# Side-chain replacements in a minibinder against FeoB

The target is the FeoB-type G domain of the Fe(2+) transporter FeoB from Leptospira interrogans serogroup Icterohaemorrhagiae serovar Lai.

Target sequence: TFRILMAGNPNCGKSTLFNQLTGLRQKTGNYHGVTVEKAEGIFHHLDHSVKILDLPGAFSLGGSSEDKQITSRVLIGHEAGDRILFVMDASLAERSLQFLLQILELNVPVLVAVTMKDVLEKKRVQLRLDLLSNEFGILFQYVNPKNGEGIKELKDRIVSPKAF

Starting binder sequence: PSRRAFFRYAKAYLLFFLPIAFAKGRGEYGEESHRRLVDAFRRFAEEIKRDGYSTDDAHDVLSRTFRIALAFFGDDDDELIARVARRVGLLN

Backbone model:
Amino acid sequence: TFRILMAGNPNCGKSTLFNQLTGLRQKTGNYHGVTVEKAEGIFHHLDHSVKILDLPGAFSLGGSSEDKQITSRVLIGHEAGDRILFVMDASLAERSLQFLLQILELNVPVLVAVTMKDVLEKKRVQLRLDLLSNEFGILFQYVNPKNGEGIKELKDRIVSPKAF
Amino acid sequence: PSRRAFFRYAKAYLLFFLPIAFAKGRGEYGEESHRRLVDAFRRFAEEIKRDGYSTDDAHDVLSRTFRIALAFFGDDDDELIARVARRVGLLN
Repeated sequence: TFRILMAGNPNCGKSTLFNQLTGLRQKTGNYHGVTVEKAEGIFHHLDHSVKILDLPGAFSLGGSSEDKQITSRVLIGHEAGDRILFVMDASLAERSLQFLLQILELNVPVLVAVTMKDVLEKKRVQLRLDLLSNEFGILFQYVNPKNGEGIKELKDRIVSPKAF
Repeated sequence: PSRRAFFRYAKAYLLFFLPIAFAKGRGEYGEESHRRLVDAFRRFAEEIKRDGYSTDDAHDVLSRTFRIALAFFGDDDDELIARVARRVGLLN
């Protein structure tokens, strides 16, 4: 069993994607010392059990609110073997990129799931995920949590030794 | 430079590059945009080299960071990047 930390800006589609990945959202108590509840899920895929912790949405490490402090504490204090699934709203990717770059400085494995492609297409703007993946040295892929597009591939990659 | 160092510099410089890449993607790249890009490459390269990194490291960081900004708007332009890098002495 290994643990995925789901991170991203507020309202980036993270919770919808979490539900698509796990099918079940559990509140398993509070983070230490605060009233904010943990949101966890598990799915089994091939010979792997994947535990996913859905962190509170944040715009940066080191925010002042209780939620943002929790996300910072978990990310900075990540455990050996933790991996990050970063959820990026394609239509507001500038703010997401800032947060992503902070997370990448933590030297933890990261995979990026990019949402809201349909909104981006209406604006006739298109991210070059191939170029982004190449330059960051991490994998960016589109997912559509509403219709399920890309989610099977994402699950395959989450358990793949090469994806992160 | 190291993966961590790259991300640290990319974090510092990306927000400056994004407006230039946006203008370029809209067909609005002109003399002022070019001047701003050249000035940024020169200034940021000096900062990177002041931290003890090589000219090749500075070239790598800045080229990759601007390429990220271009990719964000569906664009690429290795010729422009090379031209700017040569102008500021990062590439022969």

All structures and outcomes here are computed predictions, not measurements.

## Trial 1: L18Y

L18, on the binder's first helix, lay against target E94. The binder with L18Y was a comparable predicted hit to the parent, here the starting design, and was not kept. Tyrosine also rested on E94, suggesting that this position had room for a ring but gained little from it.

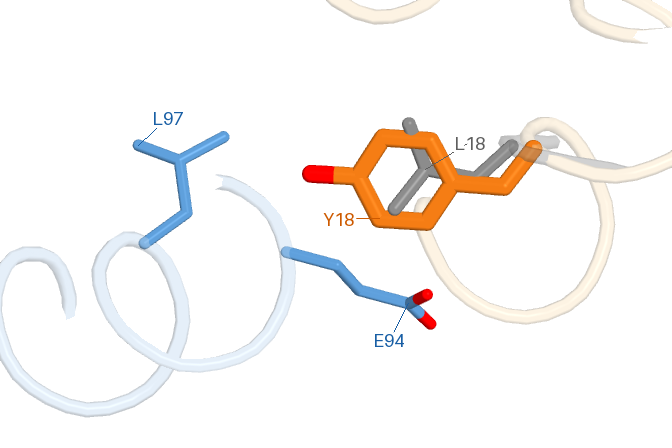
L18Y near target E94 and L97, with the old side chain gray, the new one orange and target residues blue. These views use one predicted model apiece and draw its polar contacts as dashes; the description keeps to bonds found in a majority of the models.

## Trial 2: K11R

Binder K11, on helix 1, touched target L101 and Q102 and formed a salt bridge with E105. The call for K11R was that predicted binding went up, making this the new parent. Arginine kept the same partners, while binder F72 added contact with target L132. The broad guanidinium group may have paired better with the glutamate, though the contacts alone did not establish this.

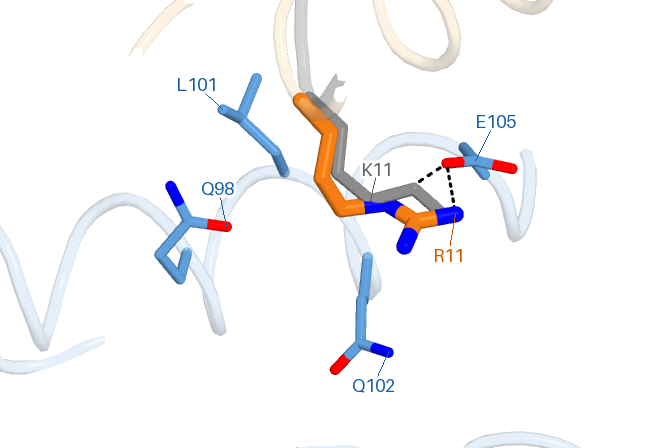
K11R with target Q98, L101, Q102 and E105.

## Trial 3: A71K and F72W

On binder helix 3, A71 touched target L131 and L132 and shared a backbone hydrogen bond with R128. Its neighbor F72 sat among target M88, A93, L97, L127 and L132. For the binder carrying A71K and F72W, predicted association was strongly disfavored relative to the parent.

Tryptophan kept the hydrophobic contacts. Lysine lost the backbone bond and formed a salt bridge with target E135, while binder R64 lost its own bridge to that residue. Competition for E135 or crowding by the larger ring could have been responsible.

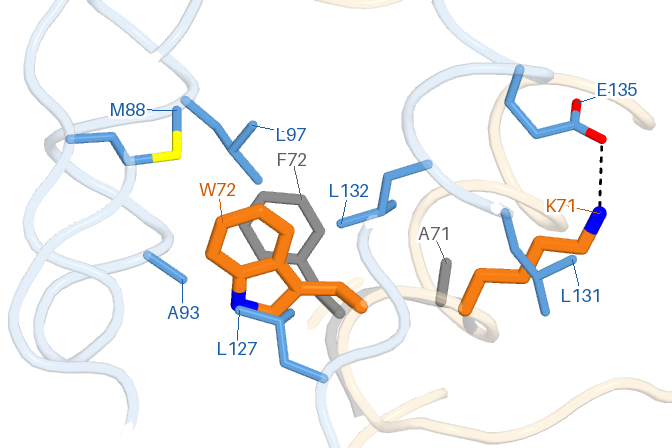
A71K and F72W with target residues including L97, L127, L131 and E135.

## Trial 4: D76K

D76, in a binder loop, formed a salt bridge with target R128. When modeled, D76K appeared to leave binding unaffected, and the parent stayed. Lysine gave up the bridge and leaned on target L131. Since even a charge reversal was tolerated, that bridge probably contributed little.

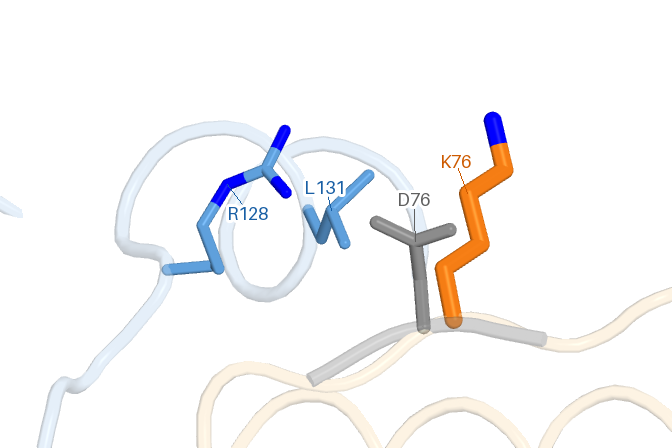
D76K beside target R128 and L131.

## Trial 5: R3W and I68W

Binder R3, on helix 1, hydrogen-bonded to the backbone of target F136, while I68, on helix 3, lay against target E135 and F136. The predicted call for R3W with I68W was greatly reduced binding. The complex could not be placed reliably. Tryptophan may have been too bulky at position 68, but its effect could not be separated from the loss of R3.

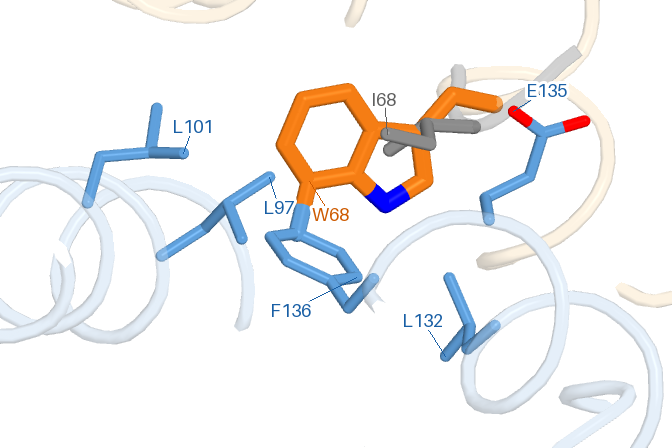
I68W with target L97, L101, L132, E135 and F136.

## Trial 6: F72W and G74E

Binder F72 occupied the hydrophobic patch around target L97 and L127, and G74, in the following loop, shared a backbone hydrogen bond with target Q126. The binder with F72W and G74E was a weaker predicted hit than the parent.

Tryptophan additionally reached target V125 and bonded to the backbone of A90. E74 exchanged the Q126 bond for one with target R128, which lost its salt bridge to binder D76. Replacing the flexible glycine may have strained the loop, although neither replacement was tested alone.

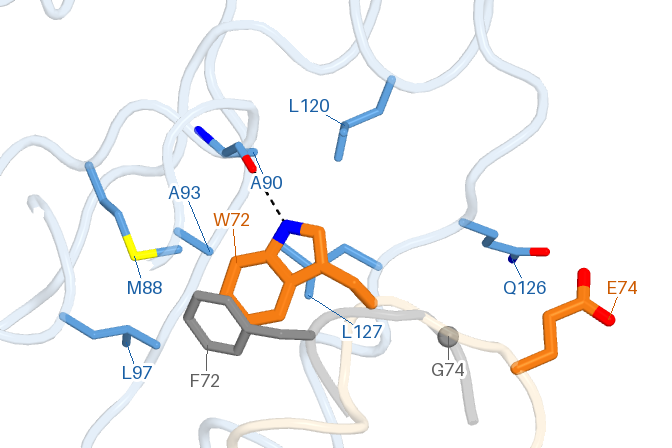
F72W and G74E with target residues including A90, L97, Q126 and L127.

## Trial 7: R64H

R64, on binder helix 3, held target E135 through packing, a salt bridge and a hydrogen bond to its backbone. For R64H, predicted binding was sharply down. Histidine still touched and hydrogen-bonded to E135, but the salt bridge and the bond to the backbone disappeared. This single replacement suggested that the site needed arginine's reach and charge, which a shorter, mostly neutral histidine could not supply.

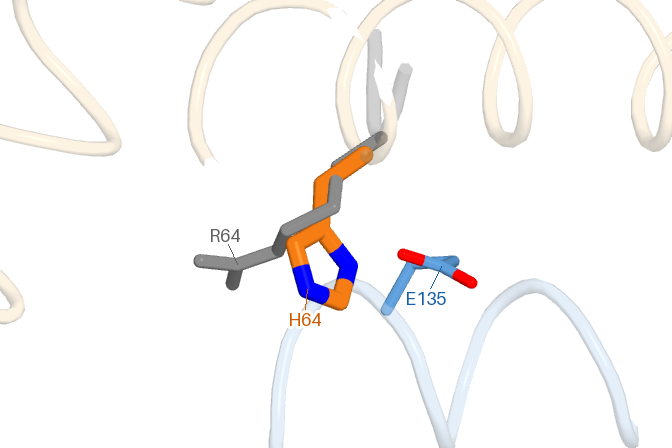
R64H beside target E135.

## Trial 8: F6K, R64H and F72I

Binder F6, on helix 1, only grazed target E135, R64 was salt-bridged to it, and F72 sat in the patch around target L127. With F6K, R64H and F72I, predicted association was heavily disfavored relative to the parent. No dependable arrangement of the complex emerged. R64H had been very costly alone, so the result said little about the other two replacements.

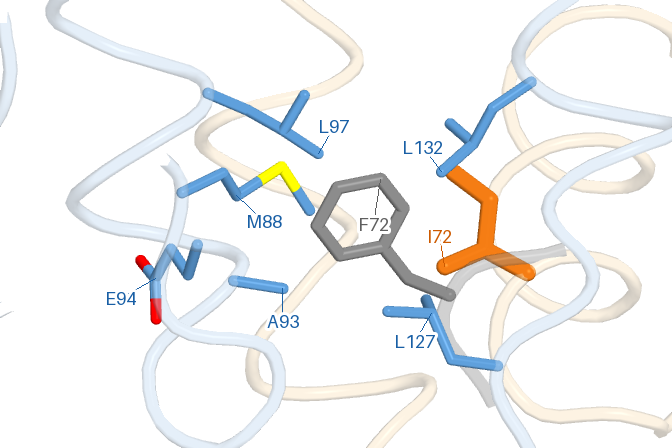
F72I among target M88, A93, E94, L97, L127 and L132.

## Trial 9: L15N and R64N

L15, on binder helix 1, rested on target E94, and binder R64 paired with target E135. Modeled together, L15N and R64N appeared to impair binding. N15 hydrogen-bonded to target Q98, but N64 hardly reached E135, and binder R67 also lost its salt bridge there. Weaker charge pairing was a plausible cause, though removing the leucine may have contributed.

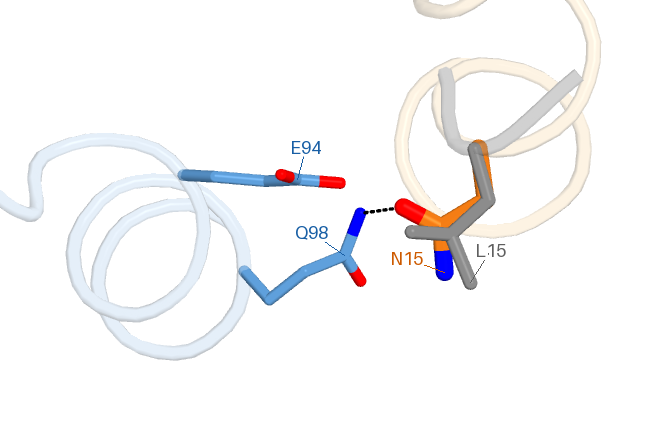
L15N with target E94 and Q98.

## Trial 10: R11Y and L14Y

On binder helix 1, R11 touched target L101 and Q102 and paired with E105, while L14 contacted target L97. The prediction for R11Y with L14Y was a large reduction in binding. The binder's placement was too uncertain to assign contacts. Tyrosine could not replace arginine's charge, and two new rings may also have crowded this face of the helix.

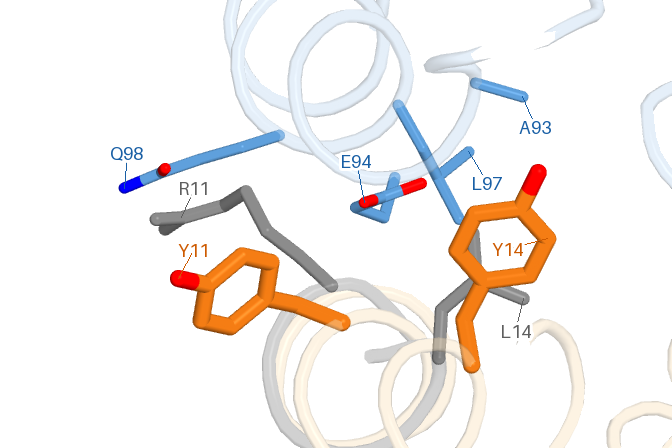
R11Y and L14Y near target A93, E94, L97 and Q98, with the old binder laid onto the new pose.

## Trial 11: L18F and D75L

Binder L18 lay against target E94, and the loop residue D75 just brushed target R128 and L131. The binder with L18F and D75L was a comparable predicted hit to the parent and was set aside. Phenylalanine touched target E94 and L97, while L75 stayed at the margin. As in trial 1, a ring at position 18 seemed to be tolerated without clear benefit.

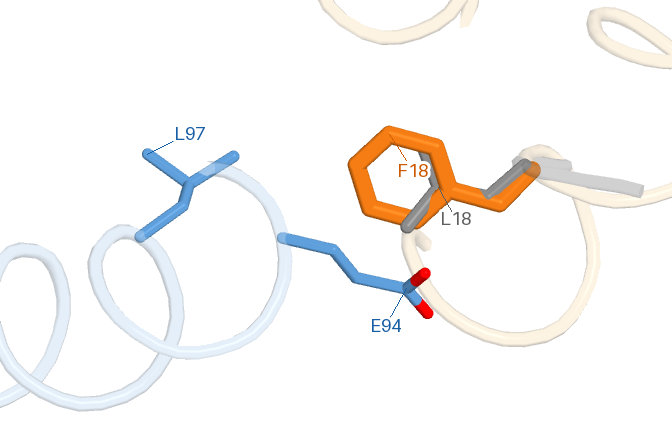
L18F with target E94 and L97.

## Trial 12: R4Q, L18F and D76Q

In the parent, R4 on helix 1 made only glancing contact with target E105, L18 touched target E94, and D76 paired with target R128. The call for R4Q, L18F and D76Q was that predicted binding rose, and all three joined K11R in the new parent.

Q4 hydrogen-bonded to the backbone of target E105 and touched N107. F18 remained on E94, while Q76 hydrogen-bonded to R128 and contacted target L131. Given the earlier neutral results at positions 18 and 76, the closer fit of Q4 was an attractive explanation, but no variant isolated it.

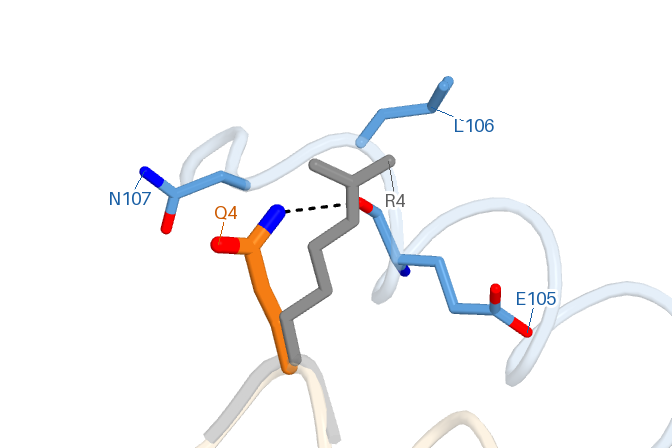
R4Q beside target E105, L106 and N107.

## Trial 13: R11Y and A71G

Binder R11 formed a salt bridge with target E105, and A71 nestled against target L131 and L132 while bonding to the backbone of R128. For the binder carrying R11Y and A71G, computed association was far less favorable than for the parent. No trustworthy pose was obtained. Tyrosine removed a charge, and glycine removed a methyl group and may have loosened the helix; either could have mattered.

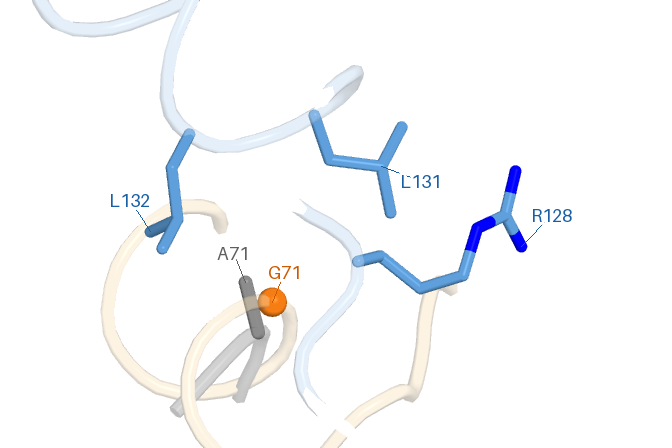
A71G with target R128, L131 and L132.

## Trial 14: F72V and D75L

In this parent, F72 contacted target A93, L97 and L127, and D75 scarcely met target L131. When modeled, F72V with D75L appeared to enhance binding greatly, and both were carried forward.

Valine retained only the contact with L127, and L75 merely skimmed target R128 and L131, so the contacts did not explain the gain. A smaller residue at position 72 might have let the helix seat more comfortably. D75L had been part of a neutral pair in trial 11, but a contribution here could not be excluded.

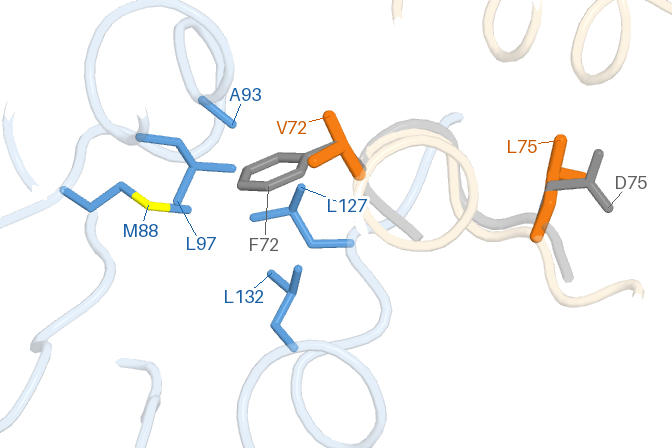
F72V and D75L with target M88, A93, L97, L127 and L132.

## Trial 15: R11Q and R64N

Binder R11 and R64 formed salt bridges with target E105 and E135, respectively. The predicted call for R11Q with R64N was much weaker binding. Q11 still touched target L101 and Q102 and hydrogen-bonded to E105, while N64 simply rested on E135. Losing both bridges probably outweighed a new one between binder R8 and target E105.

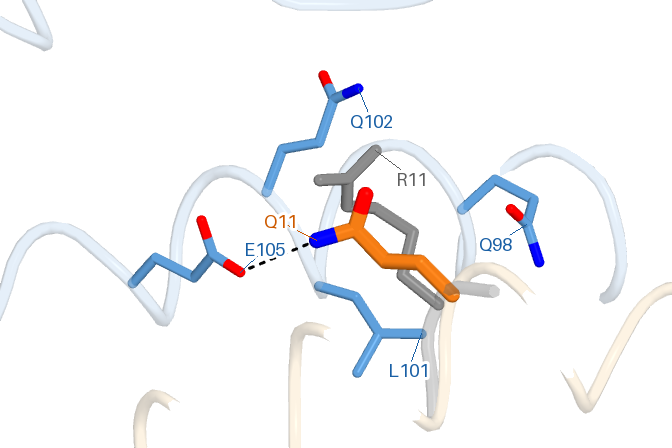
R11Q with target Q98, L101, Q102 and E105.

## Trial 16: Q4T and F7K

On binder helix 1, Q4 bonded to the backbone of target E105 and touched N107, while F7 covered target L101 and L104. The binder with Q4T and F7K was a far weaker predicted hit than the parent.

T4 made no lasting contact, K7 only grazed the target, and binder R11 lost its salt bridge to E105. A charged lysine was probably a poor partner for the leucines, and threonine may have been too short to replace glutamine.

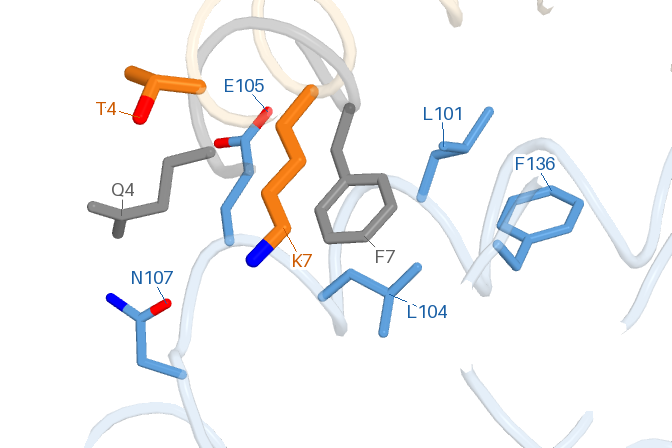
Q4T and F7K with target L101, L104, E105, N107 and F136.

## Trial 17: F18N

Binder F18 lay against target E94. For F18N, predicted binding was down. Asparagine still touched E94, but binder Q4 lost its bond to target E105, and binder L15 lost contact with target Q98. Since leucine, tyrosine and phenylalanine had all been accepted here, the position seemed to need more nonpolar surface than asparagine offered.

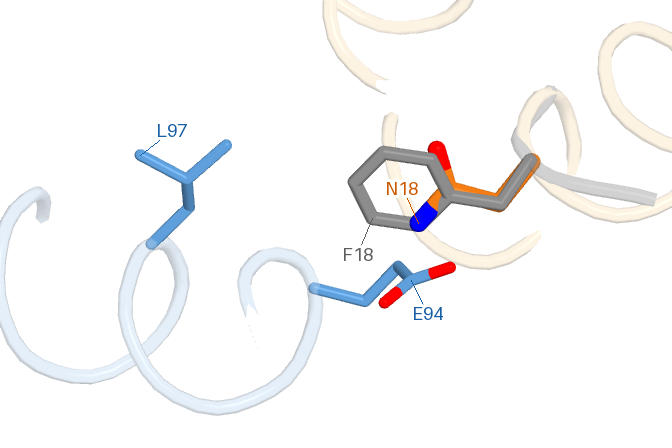
F18N near target E94 and L97.

## Trial 18: E46R

E46, on binder helix 2, had no persistent contact with the target. With E46R, predicted association was on par with the parent, which was retained. Arginine did not engage the target either, and although binder Q4 lost its bond to target E105, position 46 was probably too remote for its charge to matter.

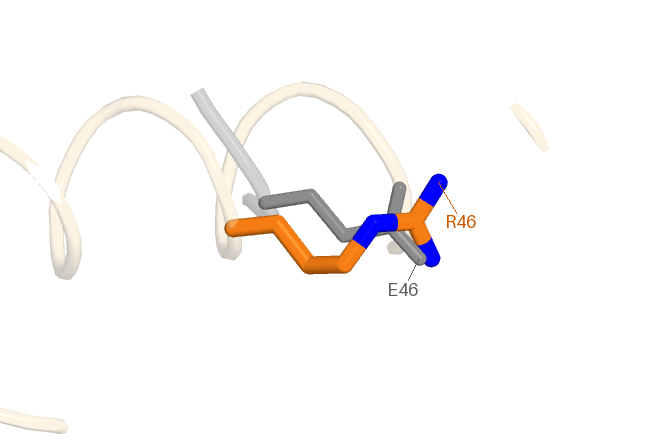
E46R, with no target residue close enough to be drawn.

## The final design and what the target favors

The best design came from trial 14 and carried R4Q, K11R, L18F, F72V, D75L and D76Q. Its predicted binding ranked far above that of the start, and its interface was modeled with confidence.

Final binder sequence: PSRQAFFRYARAYLLFFFPIAFAKGRGEYGEESHRRLVDAFRRFAEEIKRDGYSTDDAHDVLSRTFRIALAVFGLQDDELIARVARRVGLLN

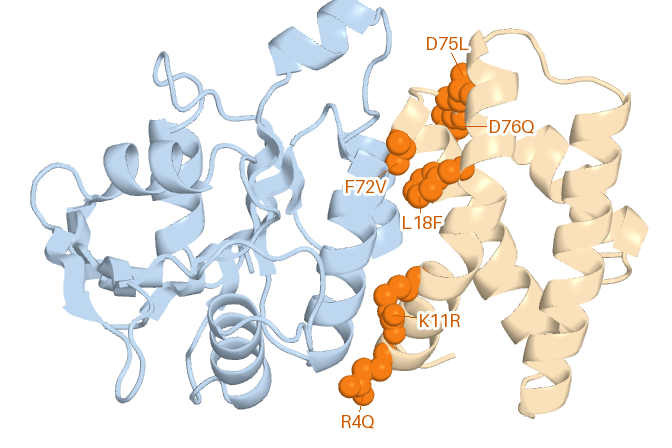
The final complex, with the target pale blue, the binder pale orange and side chains that differ from the start as orange spheres.

The predictions favored a binder that engages FeoB through helices 1 and 3, with arginines at positions 11 and 64 facing target E105 and E135. Single replacements supported both choices, and binder R67 also paired with E135.

The favored design surrounded these charges with nonpolar packing: binder F7 on target L101 and L104, I68 on target F136, and leucine or an aromatic residue at position 18 against target E94. The small binder residues A71 and G74 made backbone bonds to target R128 and Q126. Glutamine at position 4 and a compact valine at 72 were also favored, though each arrived with other replacements. Binder positions 46 and 76 tolerated charge reversal.

The predictions argued against shortening or neutralizing the two key arginines, and against a small polar residue at position 18. On the less direct evidence of combined replacements, they also discouraged lysine at 7, tryptophan at 68 or 72, and replacing A71 or G74.